Picture a small protein that has to sit on a surface that is neither plainly greasy nor plainly charged. That is the problem here. The target is a DNA-binding domain-containing protein (the stretch shown may be one domain of it), and the binder is a 65-residue minibinder.

Target sequence: MSLGKNPAHLCMVGGKSPRQQMWEVIRANREEFTVYRVARRSNQHDKTVEKYVACLRLGGYVEAIRGFKRGEEVVFQLVRDNGVEAPNLNADGKPSQQGYTTEAVWRTLRILGPATPEQIAASVAASGTTVSPSTVQRYFIDLQNAGYLTRNGRHYALKPGRYTGPRPPIVQRETRRQVYDPNLTRSCGVRTAKYQPQPGVVRGALPQAGVSDTEENNESGG

Starting binder sequence: MKEELRKKLKKLSKKYPYFSDIDFKNYFALLLILIKRGIGVEKGLKIIDKVFKEDDEYYRKEFYQ

Predicted starting complex, target first:
């Protein structure tokens, strides 16, 4: 189970999530914007923008100011701008708890200093979100292996100089598709898939259909 | 007293025009934890101020060059 972020491959190689791209366009057009304008300028699908703007409206970040007549394009205004970080909201417009749990873990390391996964989890819980110590430990192991943390006994700490920014590093998982030939005891055709194919019709001619094995599709999406 | 601390922390965050305060509740909870550890209000605010400043500088460079 991930820490409540979108699947790593949807959070994008090369930096900004779709949500962040849309938010930046909205902030740049704060006096008035439309779904169409945001979609074009953020290079996001109209439907994706529409859903996010609806969440922002329910969360009190934007308001419709024009376009109330049938056939008119709705024009929105940004009424609550709390900074460069795009609000991560549930469909009802409330803050996504999973979306902010990883940020809270990263922030807690920076503020509290060396800590065990249990201490981090308890500190995060005191701020109103929940994460298990085992989830924290898995994240810390991945961060340690990537060179962000040191470990001394059961305590993890951010290495000096390894603060890279306010956004928590994202653990990314890739699925490899390969052909294993038992007659040769080797694999060929190794390829890293960008998306795990959706479960569906599995054909005998489709190699790797069953390799979607880490069936967390049910969770990275919430 | 808690409300005064919350106001101080909110004012502190407003010193930084590029800082995002989306998760303000978490910063406040962490301030309270630092105070519980005996750090004191002033030093606790300085620790968080340092974090606000670092994040503000990052956001400035990334989004407002």
């Amino acid at each position: 189970m991930s820490l409540g972020k979108n699947p790593a491959h949807l959070c994008m190689v090369g930096g900004k999530s779709p949500r962040q791209q849309m938010w930046e366009v909205i902030r740049a057009n704060r006096e008035e914007f439309t779904v169409y304008r945001v979609a074009r300028r953020s290079n996001q699908h109209d439907k994706t923008v529409e859903k996010y703007v609806a969440c922002l409206r329910l969360g009190g970040y934007v308001e419709a100011i024009r376009g109330f007549k049938r056939g008119e394009e709705v024009v929105f205004q940004l009424v609550r701008d709390n900074g460069v970080e795009a609000p991560n909201l549930n469909a009802d417009g409330k803050p996504s708890q999973q979306g902010y749990t990883t940020e809270a873990v990263w922030r807690t390391l920076r503020i509290l200093g060396p800590a065990t996964p249990e201490q981090i989890a308890a500190s995060v819980a005191a701020s109103g979100t929940t994460v298990s110590p085992s989830t924290v430990q898995r994240y810390f192991i991945d961060l340690q292996n990537a060179g962000y943390l040191t470990r001394n006994g059961r305590h993890y700490a951010l290495k000096p100089g390894r603060y890279t920014g306010p956004r928590p590093p994202i653990v990314q998982r890739e699925t490899r598709r390969q052909v294993y030939d038992p007659n040769l005891t080797r694999s060929c055709g190794v390829r890293t898939a960008k998306y795990q194919p959706q479960p569906g019709v599995v054909r005998g001619a489709l190699p790797q259909a069953g390799v979607s094995d880490t069936e967390e599709n049910n969770e990275s999406g919430g | 007293m808690k409300e005064e601390l919350r106001k101080k922390l909110k004012k502190l965050s407003k010193k930084y025009p590029y800082f995002s305060d989306i998760d303000f509740k978490n910063y406040f909870a962490l301030l309270l934890i630092l105070i519980k550890r005996g750090i004191g209000v002033e030093k606790g605010l300085k620790i968080i101020d340092k974090v606000f400043k670092e994040d503000d500088e990052y956001y400035r460079k990334e989004f407002y060059q």

The site on the target is built mostly from helices, with loops at its edges. Ile111 and Leu112 offer a greasy strip. Around them stand charged residues: Arg107 and Arg110 are positive, Glu103 is negative. Ser123 and Ser127 add small polar groups, and the loops bring Val84, Glu85, Tyr163, Gly165 and Pro166. A binder must bury side chains against the grease without leaving the charges unanswered.

The starting binder met this site with two helices. Helix 2 carried Ile22, Asp23, Asn26, Tyr27, Leu30, Ile33 and Leu34; helix 3 carried Ile47, Glu54, Asp55, Tyr58, Tyr59 and Phe63. Each round made one or more swaps on the best design so far, and a variant replaced that design only if it was predicted to be better. Every structure and every verdict below came from computation; nobody has measured whether these proteins bind.

The first round made one swap in helix 2, Tyr27Phe. Given Tyr27Phe, the variant was expected to fall short of the best design so far in binding the target. Tyr27 had hydrogen-bonded to the target's Arg107 and packed against Arg107 and Ile111. Phe27 kept the packing but lacked the hydroxyl, so the missing hydrogen bond is the likely reason.

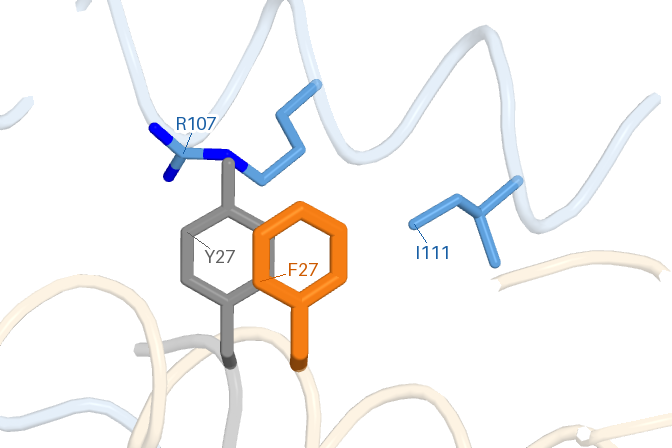
Tyr27Phe beside the target's Arg107 and Ile111, with the old side chain in gray, the new one in orange and target residues in blue. Dashes in these pictures mark polar contacts in a single prediction; a bond that most other predictions lack is treated as absent in the text.

The second round joined a loop swap to one in helix 3, Ser20Asn/Asp55Ser. After it, the binder was predicted to bind about as before, so the starting design stayed in place. Ser20 had rested on the target's Glu85, while Asn20 only grazed Asn82. Asp55 had formed a salt bridge with Arg110 and a hydrogen bond to Tyr163; Ser55 kept only its packing on Pro166. Perhaps the loss was bearable because the binder's Glu54 still paired with Arg110.

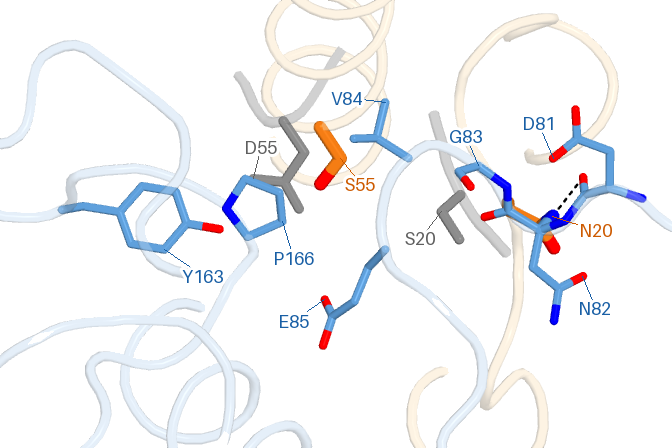
Ser20Asn/Asp55Ser, with the target's Asn82, Glu85, Tyr163 and Pro166 among the residues drawn.

The third round placed a charge in helix 2 with Ile33Lys. The Ile33Lys variant was predicted to bind the target less tightly than the best design so far. Ile33 had packed on the target's Ser123, but the model could not settle where Lys33 belonged. A long, charged chain probably suited this close-packed spot poorly.

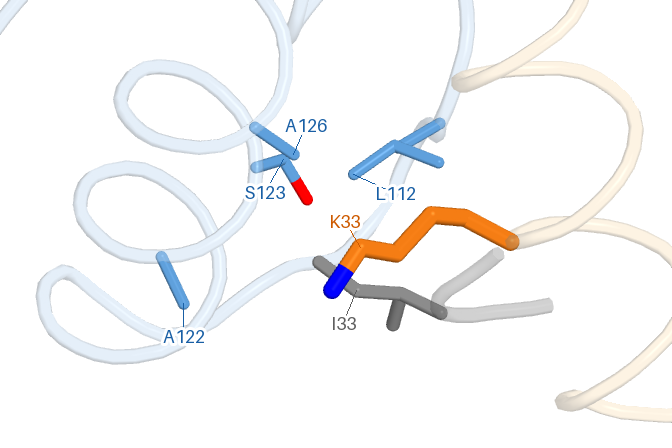
Ile33Lys near the target's Leu112, Ala122, Ser123 and Ala126.

The fourth round touched both helices, with Leu30Gln/Tyr58Ile. One would expect this variant, compared with the best design so far, to bind the target more weakly. Leu30 had covered the target's Arg107, Thr108, Ile111 and Leu112, and Tyr58 had lain on Gly165 and Pro166. Neither new side chain was placed reliably. Losing the aromatic ring at 58 may have hurt, but the pair cannot be separated.

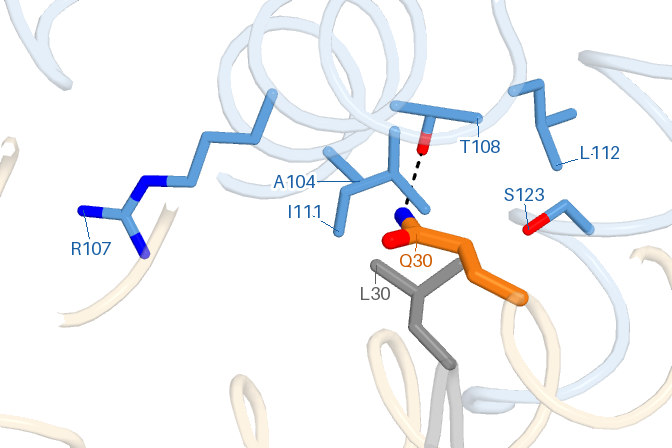
Leu30Gln facing the target's Arg107, Thr108, Ile111 and Leu112, among others.

The fifth round made two swaps in helix 3, Val51Glu/Tyr58Val. Given these, the variant was expected to fall far short of the best design so far in binding the target. Val51 had made only light contact with the target's Arg110 and Ile111, while Tyr58 had packed on Gly165 and Pro166. The model was unsure of both replacements. Again an aromatic ring was gone from 58, a plausible part of the cost, though the new charge at 51 may share it.

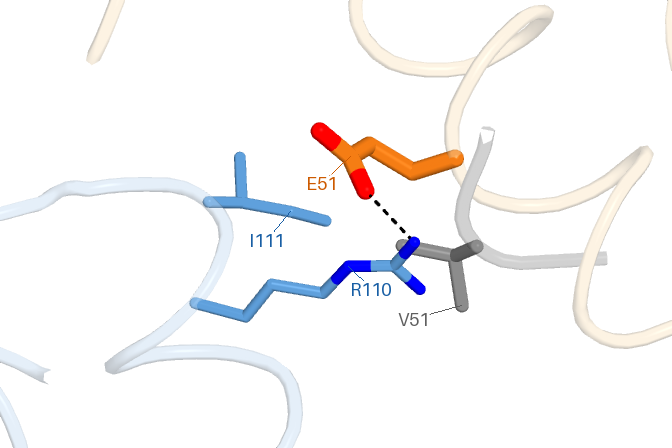
Val51Glu near the target's Arg110 and Ile111.

The sixth round changed three residues of helix 2, Ile22Thr/Asp23Glu/Tyr27Asp. After it, the binder was predicted to bind more loosely. The whole pose moved. Thr22 held none of Ile22's packing on the target's Pro87 and Tyr100. Glu23 lost Asp23's salt bridge with Arg107 and remained near the like-charged Glu103. Asp27 did form its own salt bridge with Arg107, but that new pairing apparently did not make up for the other losses.

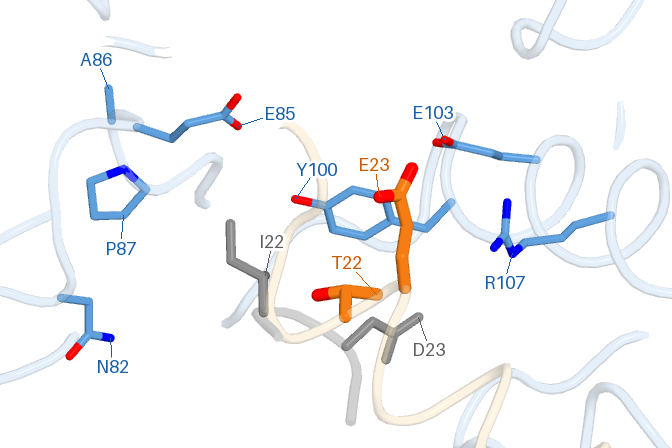
Ile22Thr/Asp23Glu, with the target's Pro87, Tyr100, Glu103 and Arg107 among the residues drawn.

The seventh round combined Asp21Glu/Tyr27His/Phe63Trp. This variant was predicted to bind the target far less tightly than the best design so far. Asp21 had hardly met the target's Asn82, Tyr27 had bonded to Arg107, and Phe63 had packed on Val84. None of the three new side chains had a trustworthy position, so the contacts do not say which swap did the damage.

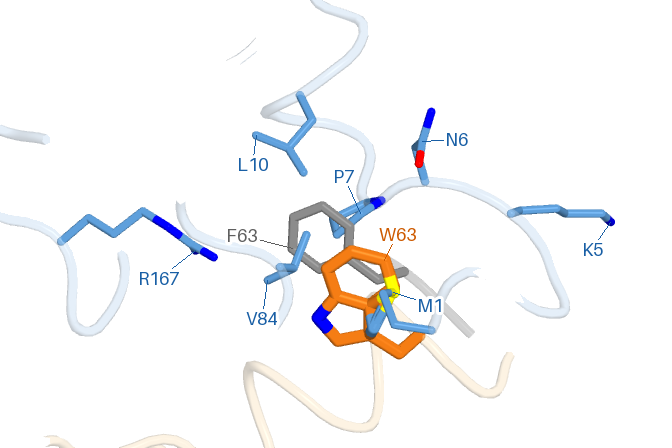
Phe63Trp near the target's Val84 and Arg167, with Met1, Lys5, Asn6, Pro7 and Leu10 also drawn.

The eighth round reversed a charge in helix 3 with Glu54Lys. One would expect this variant, compared with the best design so far, to bind the target more weakly. Glu54 had formed a salt bridge with the target's Arg110; Lys54 packed on Tyr163 instead. Swapping an attraction for two positive charges in the same neighborhood is the likely reason.

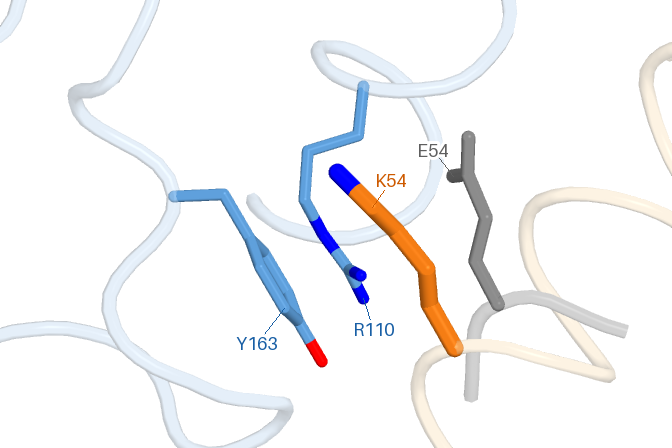
Glu54Lys near the target's Arg110 and Tyr163.

The ninth round exchanged one positive residue of helix 2 for another, Lys25Arg. Given Lys25Arg, the variant was expected to equal the best design so far in binding the target. Lys25 had only skimmed the target's Ser127, whereas Arg25 packed on it. Phe63, however, lost its contact with Val84, which may have offset that small gain.

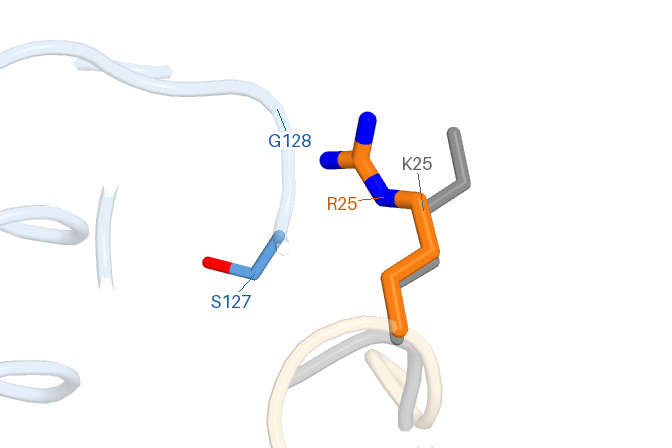
Lys25Arg near the target's Ser127 and Gly128, with the old binder laid onto the new pose.

The tenth round made the swaps Tyr27Phe/Ile47Val/Lys53Arg. After them, the binder was predicted to bind more loosely. Phe27 once more kept the packing on the target's Arg107 and Ile111 without the hydrogen bond. Val47 still packed on Ile111, as Ile47 had, and residue 53 had no steady contact before or after. The lost hydroxyl is the natural suspect, in line with the first round, though three swaps came together.

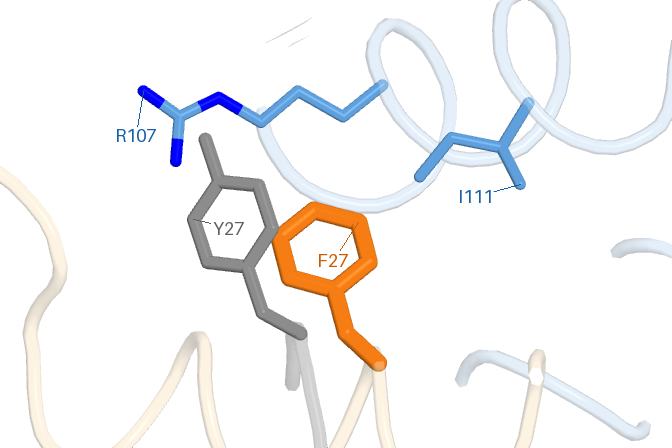
Tyr27Phe, from the triple swap, beside the target's Arg107 and Ile111.

The eleventh round returned to the start of helix 2 with Ile22Arg. The Ile22Arg variant was predicted to bind the target more tightly than the best design so far, and it took that place. Ile22 had packed on the target's Pro87 and Tyr100. Arg22 kept Tyr100, formed a salt bridge with Glu103 and hydrogen-bonded to the backbone of Ser96 and Gln98. A positive charge beside an acidic residue probably explains the gain, even though Tyr59 lost its packing on Val84 and Glu85.

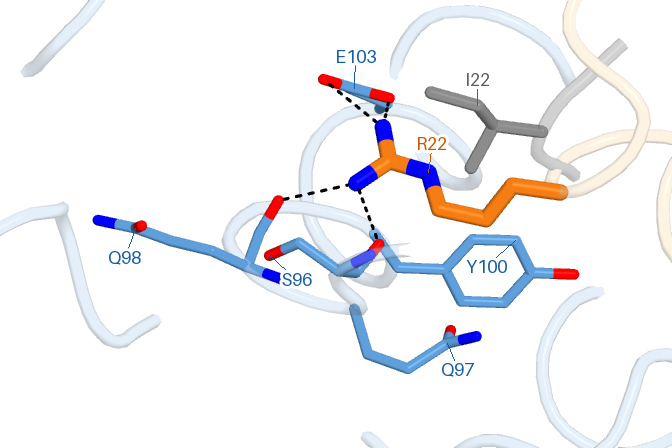
Ile22Arg near the target's Ser96, Gln98, Tyr100 and Glu103, with the old binder laid onto the new pose.

The twelfth round, built on Arg22, combined Leu30Ala/Glu62Val/Phe63Tyr. One would expect this variant, compared with the best design so far, to bind the target more tightly, and it was carried forward. Leu30's broad greasy contacts disappeared, leaving Ala30 with a backbone hydrogen bond to the target's Ser123. Glu62 gave up a salt bridge with Arg167, but Tyr63 hydrogen-bonded to that same arginine and packed on Lys16, Gln20 and Val84. The pose shifted, and Asn26 gained bonds to Thr108 and Ser123. Those new polar contacts may outweigh the losses; no single swap can claim the credit.

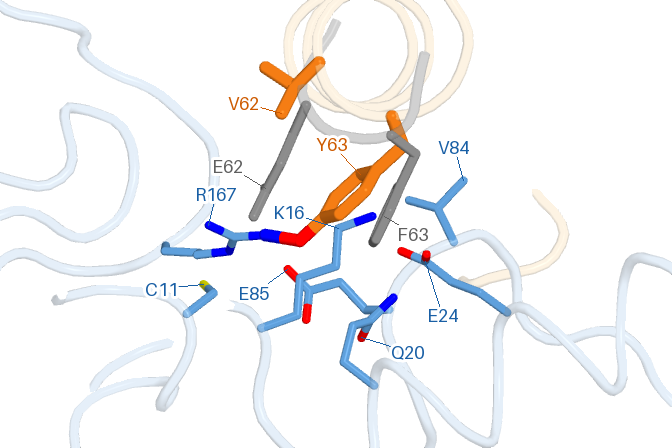
Phe63Tyr/Glu62Val, with the target's Lys16, Gln20, Val84 and Arg167 among the residues drawn.

The thirteenth round made two swaps in helix 2, Arg22Leu/Leu34Arg. Given these, the variant was expected to fall far short of the best design so far in binding the target. Arg22 had packed on the target's Pro95 and Tyr100; Leu22 reached only Pro87. Arg34 still packed on Leu112, as Leu34 had, and added a hydrogen bond to the backbone of Ile111. Asn26 lost its bonds to Ser123. Putting a charge in place of a greasy residue at 34 may have been costly, but the swaps were not tested apart.

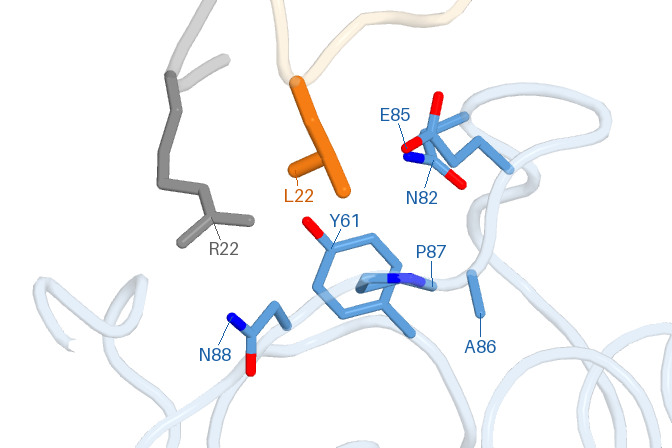
Arg22Leu near the target's Pro87 and neighboring residues, with the old binder laid onto the new pose.

The fourteenth round tried Tyr27Phe in the new setting. After it, the binder was predicted to bind about as before. In this pose Tyr27 had packed on the target's Arg107, Thr108 and Ile111 without a hydrogen bond to Arg107, so removing its hydroxyl presumably cost little. Here is a useful lesson: the same swap can matter in one pose and not in another.

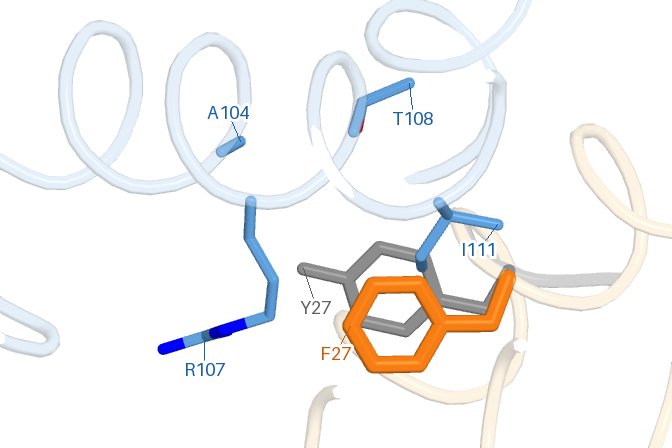
Tyr27Phe near the target's Ala104, Arg107, Thr108 and Ile111.

The fifteenth round combined Tyr27His/Ala30Val/Asp55Glu. This variant was predicted to bind the target far less tightly than the best design so far. Asp55 had formed salt bridges with the target's Arg107 and Arg110 and a hydrogen bond to Tyr163, while Ala30 had bonded through its backbone to Ser123. The model placed none of the replacements with confidence. Glu55 kept the charge but was longer, which may have upset a snug fit; the contacts cannot settle it.

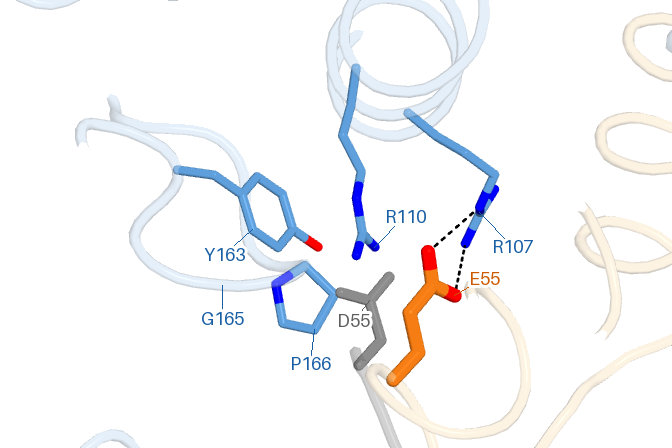
Asp55Glu near the target's Arg107, Arg110, Tyr163 and Pro166, among others.

The sixteenth round paired Tyr18Ala/Ala30Thr. One would expect this variant, compared with the best design so far, to bind the target just as tightly. Ala18 lost a bond between Tyr18's backbone and that of the target's Asn82. Thr30 kept the backbone bond to Ser123, added one from its side chain and packed on Ile111 and Leu112. The gain at 30 may have balanced the loss at 18.

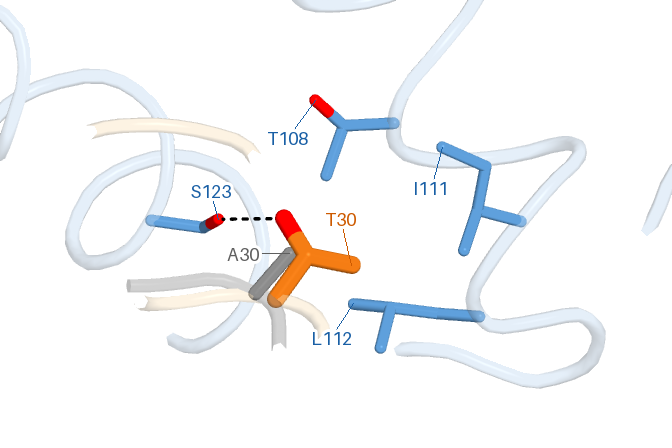
Ala30Thr near the target's Thr108, Ile111, Leu112 and Ser123.

The seventeenth round removed a hydroxyl from helix 3 with Tyr59Phe. Given Tyr59Phe, the variant was expected to equal the best design so far in binding the target. Both rings packed on the target's Val84, Glu85 and Pro166, so the aromatic face, not the hydroxyl, seems to do the work here.

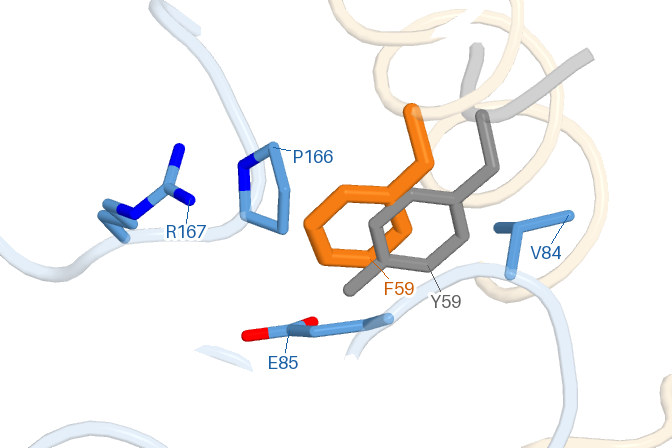
Tyr59Phe near the target's Val84, Glu85, Pro166 and Arg167.

The eighteenth round made a swap in each helix, Ile33Thr/Ile47Val. After them, the binder was predicted to bind more tightly, and the variant became the best design so far. Thr33 kept Ile33's packing on the target's Leu112 and added a hydrogen bond to Ser123, while Val47 held the old contact with Ile111. Arg22 also regained its salt bridge with Glu103. The new bond at 33 is a likely contributor, though the two swaps were not separated.

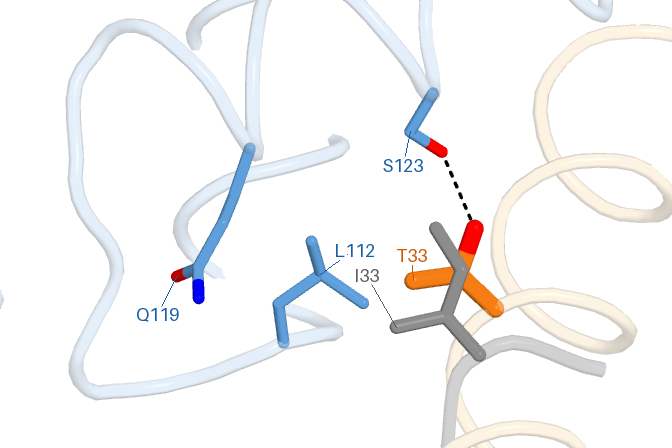
Ile33Thr near the target's Leu112, Gln119 and Ser123.

That variant finished as the overall best, predicted to bind far more tightly than the starting design. It carries Ile22Arg, Leu30Ala, Ile33Thr, Ile47Val, Glu62Val and Phe63Tyr.

Final binder sequence: MKEELRKKLKKLSKKYPYFSDRDFKNYFAALLTLIKRGIGVEKGLKVIDKVFKEDDEYYRKVYYQ

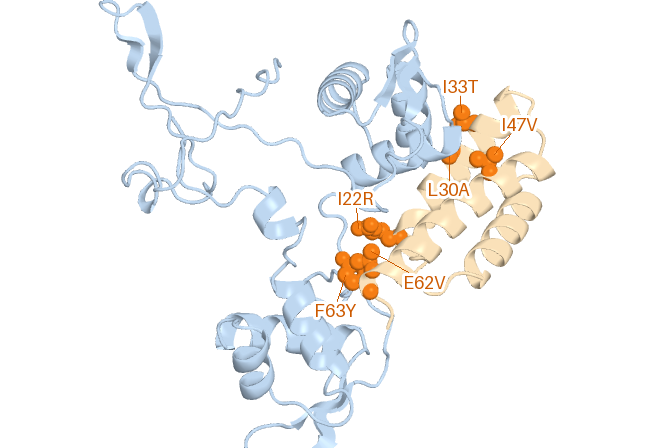
The whole final complex, with the target in pale blue, the binder in pale orange and the side chains that differ from the start as orange spheres.

What does this target want from a binder? The predictions favor a greasy core with charges matched around it. At 22 they favor arginine, which can answer Glu103 while lying on Tyr100. At 27 they favor an aromatic ring, with tyrosine the safer choice, since its hydroxyl mattered only when it bonded to Arg107. At 34 and 47, greasy side chains serve the strip of Ile111 and Leu112, and valine suffices at 47. At 30 a small residue, alanine or threonine, is enough; valine appeared only in a losing combination. At 33 threonine looks good beside Ser123, and lysine is best avoided.

On helix 3, the predictions favor a negative charge at 54 to meet Arg110. Aspartate at 55 makes similar contacts but looks less essential, since serine was tolerated in a paired swap. Aromatic rings suit 58 and 59 against Pro166, with no clear need for a hydroxyl at 59. At 63 tyrosine arrived in a winning combination and tryptophan in a losing one, so that preference stays tentative. Above all, the predictions warn against placing positive charge near Arg110, and against judging a swap apart from the pose in which it was tried.